The binder, a nanobody, covers a surface of strands and loops on its target, a cupin protein. The patch joins a stretch near the target's N-terminus with segments farther along the chain, and it mixes hydrophobic, polar and charged side chains. All structures and binding effects here are computed, and none has been checked by experiment.

Target sequence: MKVNVDDISGTLVKDNETYVVFDNTTLNKLILSKTILYPEKSTTGHKHPGQEEIYHFVHGHGTIEVDALTQEVSPGSIVLINDGAFHRVHNVSSYENLVFVCIFDGKRDH

Starting nanobody: DVQLQASGGGSVQAGGSLRLSCVASQNITRFQLTGWYRQVPGSQRERVALINNDKLIYAGSVEGRFTISRDNAKNSIYLQMNNLKPEDSAVYYCRALNFFDYWGQGTQVTVSS

Co-folded model of the target and the binder:
């Protein structure tokens, strides 16, 4: 199955004032997720013991916190999130969405 | 840049029907999420009916009464609203979303008892 970042297919799992989130659960062990984070919004910070994540930023500009480290992200940025690491994404733009694709092992429970 | 033009609103009696149309200036097949939201003054916009890829999503309050459809050849999204109730009165906005978030200008629906 092939998808594109414009449309990863899957299920709409969030649609609120902060973001839109889609999850493609076609695979058994990995979830492909896409988040469209609205201007000046931030994701909820969290940890996932026993779960690794890859973030791939495809549009916009922002920052990501991983434990005590905050780094700028832009299109093409890839961030590896180790098992149990805290992470949170910030959209620093006042007008433009920050869009990223995530791959994580396990299931969505947050 | 994408422009969305919404139309088809109006005034009807309870139990009546309306069909909303939204015409996009570009190919709508490139948007993962398209559909209709509505807003009553003083409240936030609420989801009415959406197309996610090919999956249809309806708010519980409109399921069975409203039907969303898409005509890719005409770059258009439609909302057929049947058995209208006064609580359906709102401004209806069409939306198209990929990396960018596009909204139509809105079309007023007024349902009187």
């Amino acid at each position: 199955m092939k998808v594109n970042v414009d449309d990863i297919s899957g299920t709409l799992v969030k649609d609120n004032e902060t973001y839109v989130v889609f999850d493609n659960t076609t695979l058994n062990k990995l979830i492909l997720s896409k988040t469209i984070l609205y201007p000046e919004k931030s994701t909820t910070g969290h940890k996932h013991p026993g779960q690794e994540e890859i973030y791939h930023f495809v549009h916009g500009h922002g920052t990501i916190e991983v434990d005590a480290l905050t780094q700028e992200v832009s299109p093409g940025s890839i961030v590896l999130i180790n098992d149990g690491a805290f992470h949170r994404v910030h959209n620093v733009s006042s007008y433009e969405n920050l869009v990223f694709v995530c791959i994580f092992d396990g299931k969505r429970d947050h | 840049d994408v422009q969305l033009q919404a139309s088809g609103g109006g005034s009807v009696q309870a139990g009546g029907s309306l069909r909303l149309s939204c015409v996009a200036s570009q190919n709508i097949t490139r948007f993962q999420l398209t559909g209709w939201y509505r807003q009553v003054p003083g409240s936030q916009r609420e989801r009415v009916a959406l197309i996610n890829n090919d999956k249809l999503i309806y708010a519980g309050s409109v399921e069975g009464r409203f039907t969303i459809s898409r005509d890719n050849a005409k770059n258009s999204i439609y909302l057929q609203m049947n058995n209208l109730k006064p609580e359906d009165s709102a401004v209806y906005y069409c939306r198209a979303l990929n990396f960018f978030d596009y909204w139509g200008q809105g079309t007023q629906v007024t349902v009187s008892s």

Residues are numbered sequentially along each chain, not by an antibody scheme. Every mutation is in the binder and is made on the current lead, the best design so far.

## Round 1: Asn52Tyr

Asn52, in CDR2, hydrogen-bonds to the target's Gly10 backbone and packs against its Phe22. Would the Asn52Tyr variant bind less well than the starting design?

Result: Yes, far less well, by prediction. No reliable pose emerges, so its contacts are unknown. A tyrosine ring may be too large this close to the target's backbone. The starting design remains the lead.

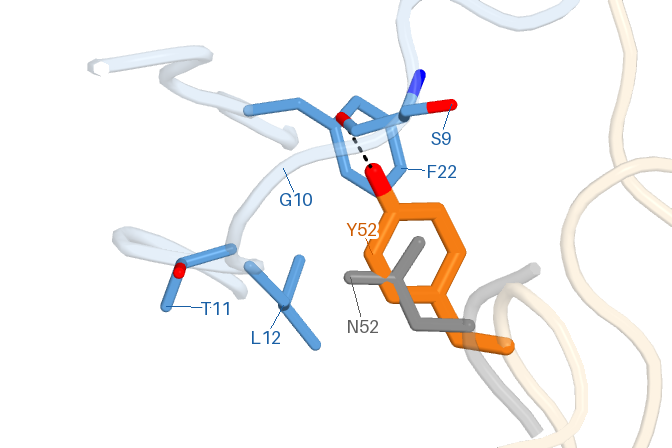
Asn52Tyr near the target's Gly10 and Phe22, with the old side chain gray, the new one orange and target residues blue. Only one of the repeated predictions is pictured each time, with dashes for its possible hydrogen bonds; the text follows the consensus of the predictions, so the two can differ.

## Round 2: Asn52Thr

Asn52Thr replaces the same link to the target's Gly10 and Phe22 with a short, branched side chain. True or false: this would favor binding.

Result: False; it is predicted to disfavor binding and is dropped. Thr52 still meets Phe22 but misses Gly10. The binder's Gln32 also loses its bonds to the target's Ile8 and Ser9 backbone, while its Asn98 gains bonds to Asp6 and Lys34. Asparagine's amide probably helps hold the binder against this loop.

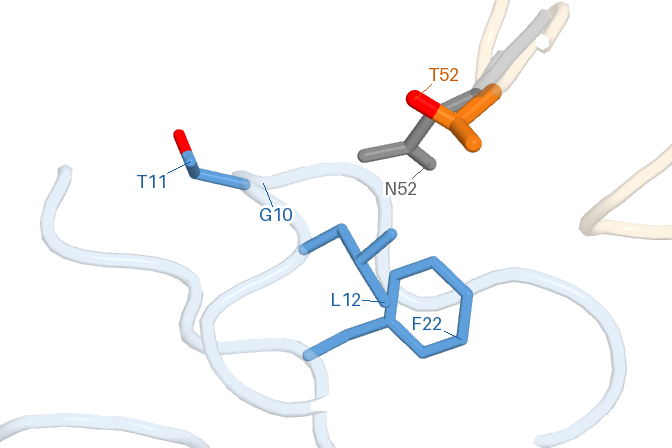
Asn52Thr beside the target's Gly10, Thr11 and Phe22.

## Round 3: Asn52His and Arg95Phe

Asn52His changes that position again, while Arg95Phe replaces a CDR3 residue that forms a salt bridge with the target's Asp15 and a hydrogen bond with its Tyr38. How does the pair rate for binding?

Result: Harmful, most likely, and it is set aside. His52 packs against Thr11 and Phe22 without bonding to Gly10, and Phe95 only grazes Tyr38. The binder's Gln32 again loses its backbone bonds. Either mutation could be responsible, since each gives up polar contacts.

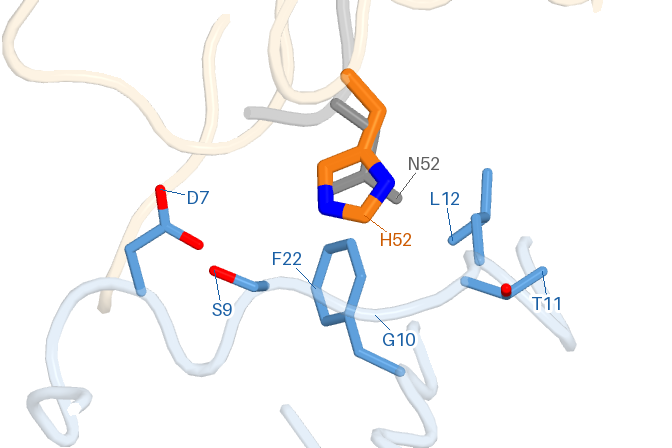
Asn52His with the target's Gly10, Thr11 and Phe22.

## Round 4: Asn53Gly

Asn53, in CDR2, packs against the target's Asp7 and hydrogen-bonds to it. Claim: the Asn53Gly variant binds better than the current lead. Agree or disagree?

Result: Disagree; the two are predicted to be about equal, and the lead is unchanged. Gly53 hardly reaches Asp7, which suggests that the lost bond contributes little.

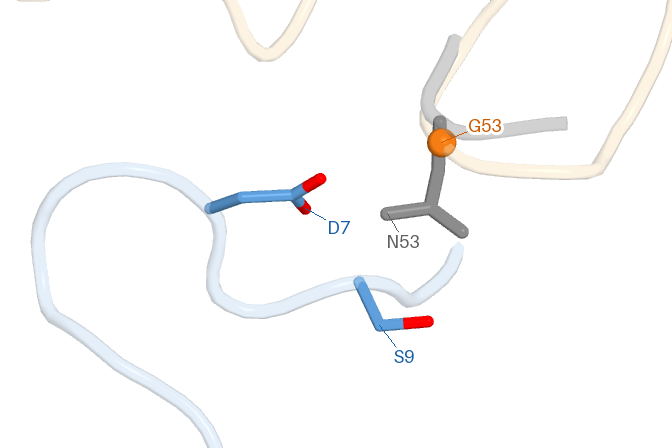
Asn53Gly near the target's Asp7 and Ser9.

## Round 5: Asn53Gly and Phe100Asp

Asn53Gly, removing the contact with the target's Asp7, now comes with Phe100Asp, replacing a CDR3 ring that rests on the target's His59. Is the combination worth making?

Result: Probably, yes. A gain in binding is predicted, and this becomes the current lead. Gly53 only skims Asp7, and Asp100 only brushes His59 and Asn97. Because Asn53Gly alone is neutral, Phe100Asp is the likelier cause. An acid may suit these polar neighbors, though the contacts themselves do not explain the gain.

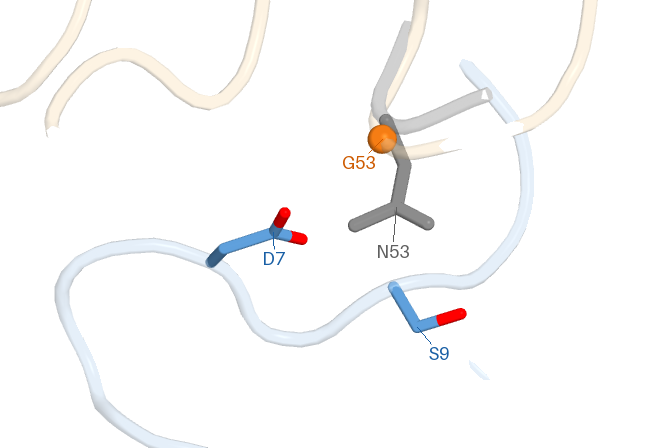
Asn53Gly shown with the target's Asp7 and Ser9.

## Round 6: Asn98Thr and Phe99Tyr

In CDR3, Asn98 lies against the target's Asp6. Phe99 packs among the target's Val5, Val58, His59 and Val99, and its backbone bonds to Asn97. Would a variant with Asn98Thr and Phe99Tyr bind less well than the current lead?

Result: Yes, weaker binding is predicted, so neither is kept. Tyr99 retains the ring's contacts, and both new residues hydrogen-bond to Asp6. A hydroxyl may be costly in this valine-rich pocket, but the two effects cannot be separated.

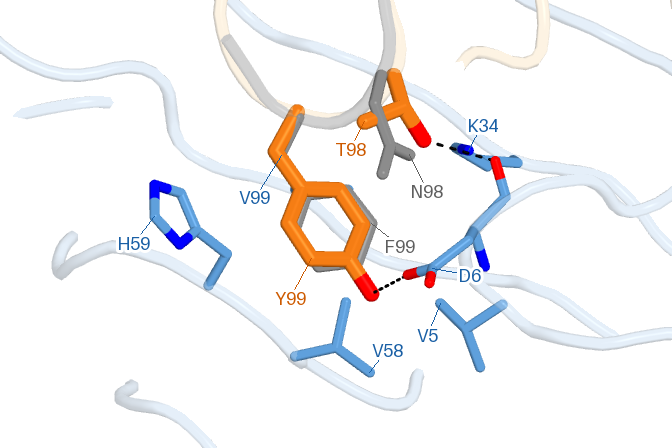
Asn98Thr and Phe99Tyr among the target's Val5, Asp6, Val58, His59 and Val99.

## Round 7: Leu33Phe and Arg95Leu

Leu33, in CDR1, packs against the target's Phe22, and Arg95 holds its Asp15 and Tyr38. True or false: Leu33Phe with Arg95Leu would favor binding.

Result: False; predicted binding falls sharply, and the lead stands. The variant has no dependable pose. Leucine cannot supply arginine's charge, and a larger residue at 33 might crowd Phe22, so either could be at fault.

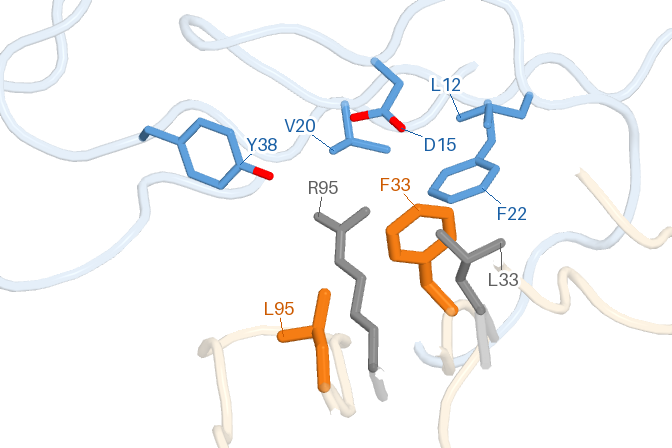
Leu33Phe and Arg95Leu near the target's Asp15, Phe22 and Tyr38.

## Round 8: Leu50Tyr and Asp100Glu

Leu50, in CDR2, scarcely meets the target's Leu12, and Asp100 lightly touches its His59 and Asn97. How do Leu50Tyr and Asp100Glu rate together?

Result: Beneficial, most likely, and both enter the current lead. Tyr50 packs against Leu12, as the binder's Leu33 and Arg47 now do too. Glu100 hydrogen-bonds to His59 and to the side chain and backbone of Asn97, despite the like charge of the target's nearby Glu96. Both longer side chains seem to close gaps, though their shares of the gain are unknown.

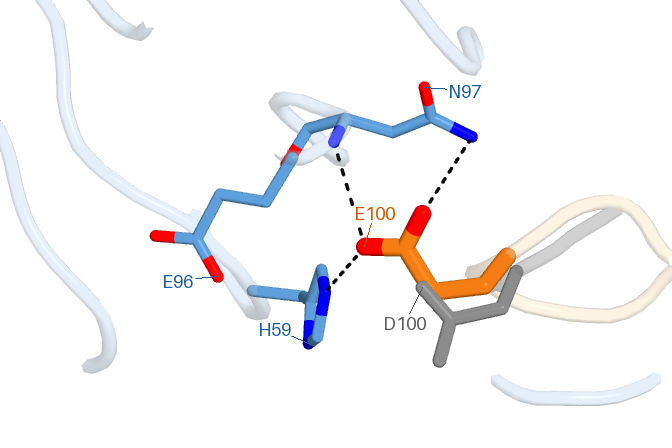
Asp100Glu beside the target's His59, Glu96 and Asn97.

## Round 9: Arg30Lys

Arg30, in CDR1, makes only glancing contact with the target's Asp6. Claim: the Arg30Lys variant is a better binder than the current lead. Agree or disagree?

Result: Disagree; predicted binding is about equal, so Arg30 stays. Lys30 touches Asp6 just as lightly and carries the same charge, which probably explains the tie.

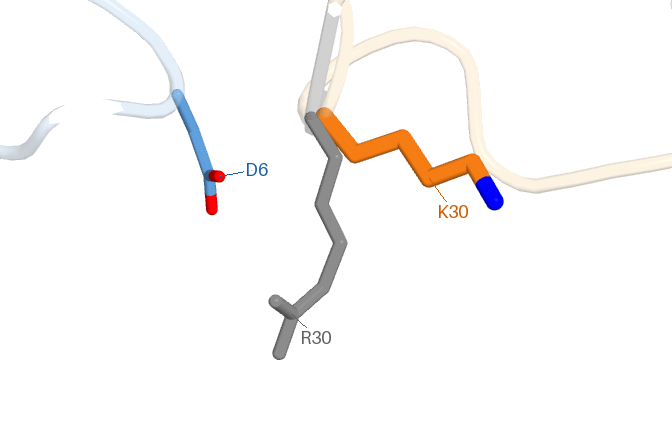
Arg30Lys near the target's Asp6.

## Round 10: Gln32Trp and Glu100Tyr

Gln32, in CDR1, packs against the target's Asp7 and Phe22 and hydrogen-bonds to its Lys34 and the backbone of Ile8 and Ser9. Glu100 bonds to the target's His59 and Asn97. Are Gln32Trp and Glu100Tyr worth making?

Result: Probably not; binding is predicted to fall steeply, and both are discarded. No trustworthy pose is found. Bulky rings plausibly disrupt one or both hydrogen-bond networks.

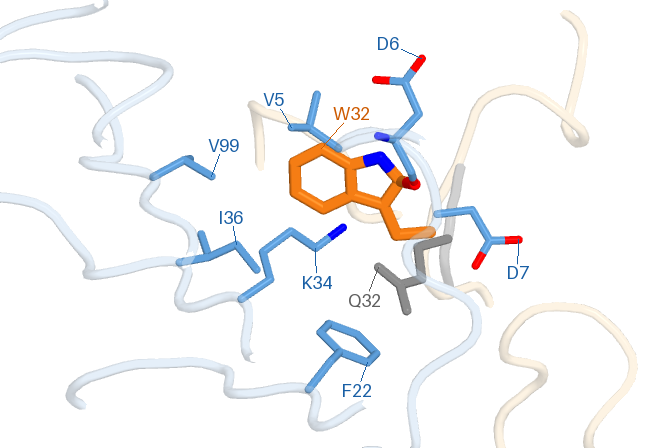
Gln32Trp with the target's Asp7, Phe22 and Lys34.

## Round 11: Asn98Arg

In the current lead, Asn98 just grazes the target's Ile36. Would the Asn98Arg variant bind less well?

Result: No, it is predicted to bind better and becomes the current lead. Arg98 packs against the target's Asp6 and forms a salt bridge with it, and the binder's Arg30 gains one to Asp6 too. A long, positive side chain seems well matched to this acidic loop.

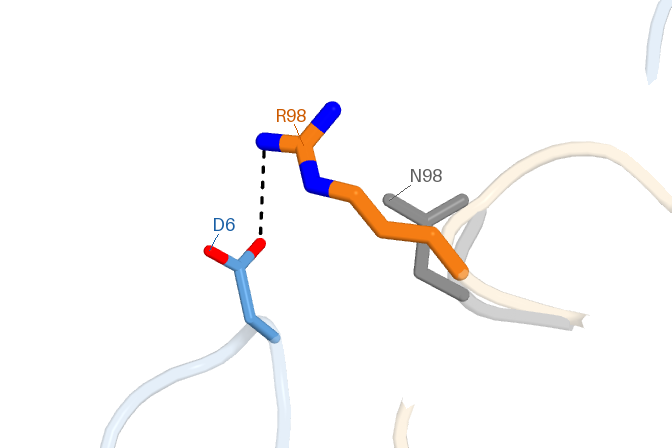
Asn98Arg beside the target's Asp6.

## Round 12: Arg30Lys

Arg30 now has a salt bridge to the target's Asp6. True or false: in this setting, Arg30Lys would favor binding.

Result: False; predicted binding is essentially unaffected, and the lead is retained. Lys30 packs against Asp6 without the salt bridge. With Arg98 already paired to that acid, a second bridge may add little.

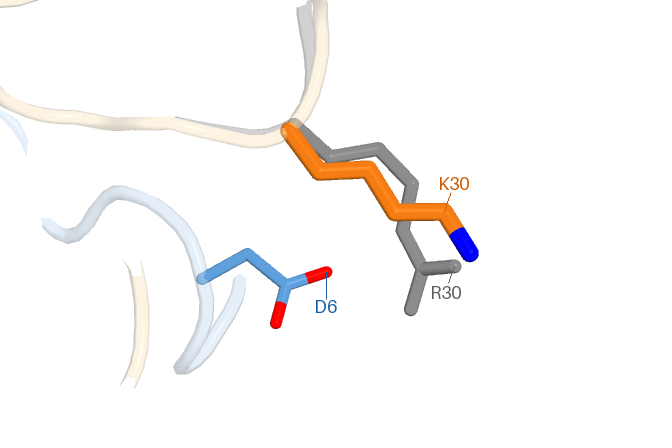
Arg30Lys shown with the target's Asp6.

## Round 13: Gly53Asn and Arg98Asn

Gly53 hardly touches the target's Asp7, while Arg98 pairs with its Asp6. How do Gly53Asn and Arg98Asn, which restore the starting residues, rate for binding?

Result: Harmful, most likely, so the lead keeps Gly53 and Arg98. Asn53 bonds to the target's Ser9, but Asn98 only brushes its Ile36. Both salt bridges to Asp6 vanish, as do bonds from the binder's Gln32 and Lys55 to the target's Ile8 and Gly10 backbone. Rounds 4 and 11 point to losing Arg98 as the main cost.

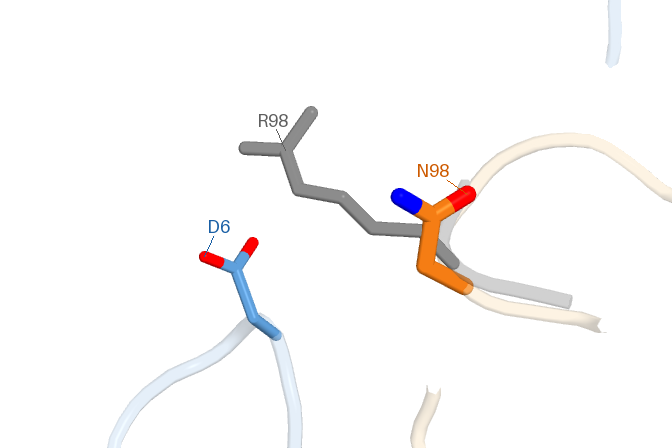
Arg98Asn near the target's Asp6.

## Round 14: Arg95Thr and Leu97Asp

Arg95 engages the target's Asp15 and Tyr38, and Leu97, also in CDR3, packs against its Val20, Phe22 and Ile36. Claim: Arg95Thr with Leu97Asp makes a better binder. Agree or disagree?

Result: Disagree; it is predicted to bind far worse and is not adopted. The model finds no convincing pose. Threonine cannot form the salt bridge, and aspartate would bring a charge to a hydrophobic patch. Either could account for the loss.

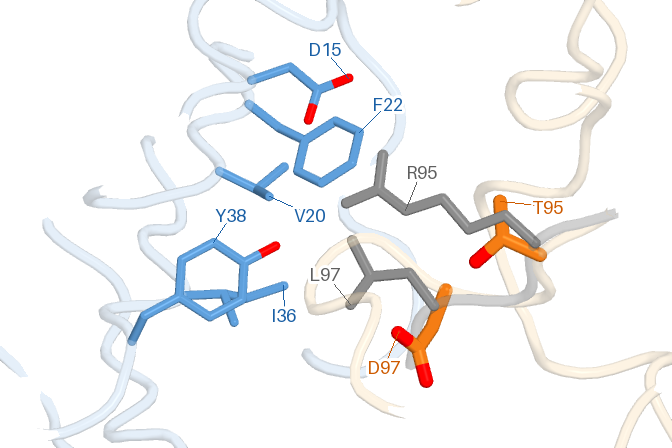
Arg95Thr and Leu97Asp, overlaid on the lead's pose, with the target's Asp15, Val20, Phe22, Ile36 and Tyr38.

## Round 15: Gln32Trp and Arg98Trp

Gln32 hydrogen-bonds to the target's Asp7, Ile8, Ser9 and Lys34, and Arg98 pairs with its Asp6. Would Gln32Trp and Arg98Trp be worthwhile?

Result: Probably not; a large drop in binding is predicted, and the lead holds. Trp32 bonds to the Asp6 backbone and packs widely, including against Phe22, Lys34 and Ile36, but glutamine's bonds are gone. Trp98 barely meets Asp6 and Ile36, and the binder's Phe99 loses contact with the target's Val5 and Val58. The added bulk apparently cannot replace the polar contacts, though neither mutation can be singled out.

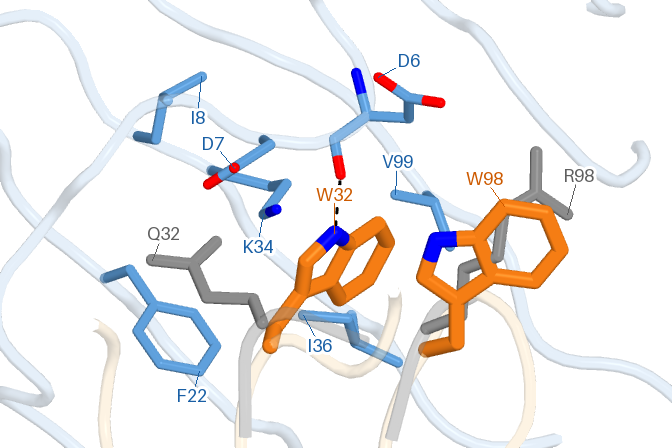
Gln32Trp and Arg98Trp among the target's Asp6, Asp7, Phe22, Lys34 and Ile36.

## Round 16: Asp101Tyr

Asp101, in CDR3, hydrogen-bonds to the target's Tyr38. Would the Asp101Tyr variant bind less well than the current lead?

Result: Yes, much less well in the prediction, so Asp101 stays. No pose can be assigned with confidence. The small acid may be needed to hold Tyr38, or the ring may simply not fit.

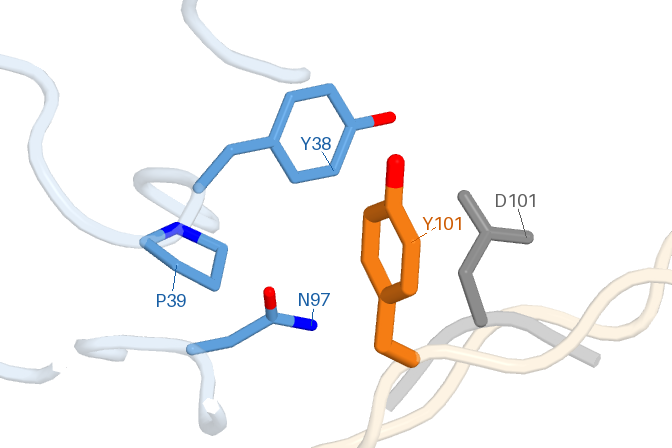
Asp101Tyr near the target's Tyr38, Pro39 and Asn97.

## Round 17: Leu33Val and Phe99Tyr

Leu33 packs against the target's Leu12 and Phe22, and Phe99 sits among its Val5, Val58, His59 and Val99. True or false: Leu33Val with Phe99Tyr would favor binding.

Result: False; weaker binding is predicted, and neither is carried forward. Val33 keeps Phe22 but loses Leu12, as does the binder's Arg47. Tyr99 keeps its pocket and adds a bond to the target's Asp6. Thinner packing on Leu12 or the added hydroxyl could be responsible.

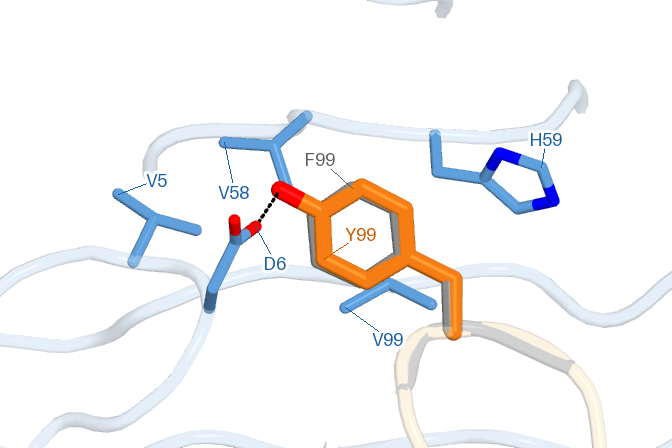
Phe99Tyr among the target's Val5, Asp6, Val58, His59 and Val99.

## The final design

The best design is the lead from round 11, which is predicted to bind far better than the start and has a confidently modelled interface. It carries Leu50Tyr, Asn53Gly, Asn98Arg and Phe100Glu, the last reached by way of aspartate.

Final sequence: DVQLQASGGGSVQAGGSLRLSCVASQNITRFQLTGWYRQVPGSQRERVAYINGDKLIYAGSVEGRFTISRDNAKNSIYLQMNNLKPEDSAVYYCRALRFEDYWGQGTQVTVSS

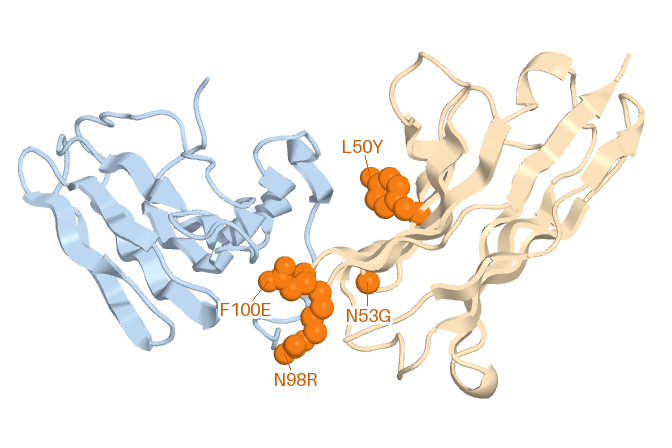
The whole final complex, with the target pale blue, the binder pale orange and side chains that differ from the start as orange spheres.

## What this target wants

The predictions favor positive side chains opposite the target's acids: Arg98 at Asp6, and Arg95 at Asp15, which the binder's Tyr37 and Arg47 also engage. They favor keeping Gln32 and Asn52 to hydrogen-bond with the target's backbone from Ile8 to Gly10. At the far end of CDR3, they favor Glu100 against the target's His59 and Asn97, and Asp101 against its Tyr38.

Hydrophobic contacts complete the modelled interface. The binder's Leu33 and Tyr50 cover the target's Leu12, its Leu97 lies on Val20, Phe22 and Ile36, and its Phe99 occupies the pocket of Val5, Val58, His59 and Val99. Binder position 30 accepts arginine or lysine, and position 53 asparagine or glycine.

The clearest things to avoid, by prediction, are replacing Asn52 with tyrosine or threonine, and Asp101 with tyrosine. On evidence from paired mutations only, the predictions also discourage removing the charge at 95, adding one at 97, resizing Leu33, and placing tryptophan at 32 or tyrosine at 99.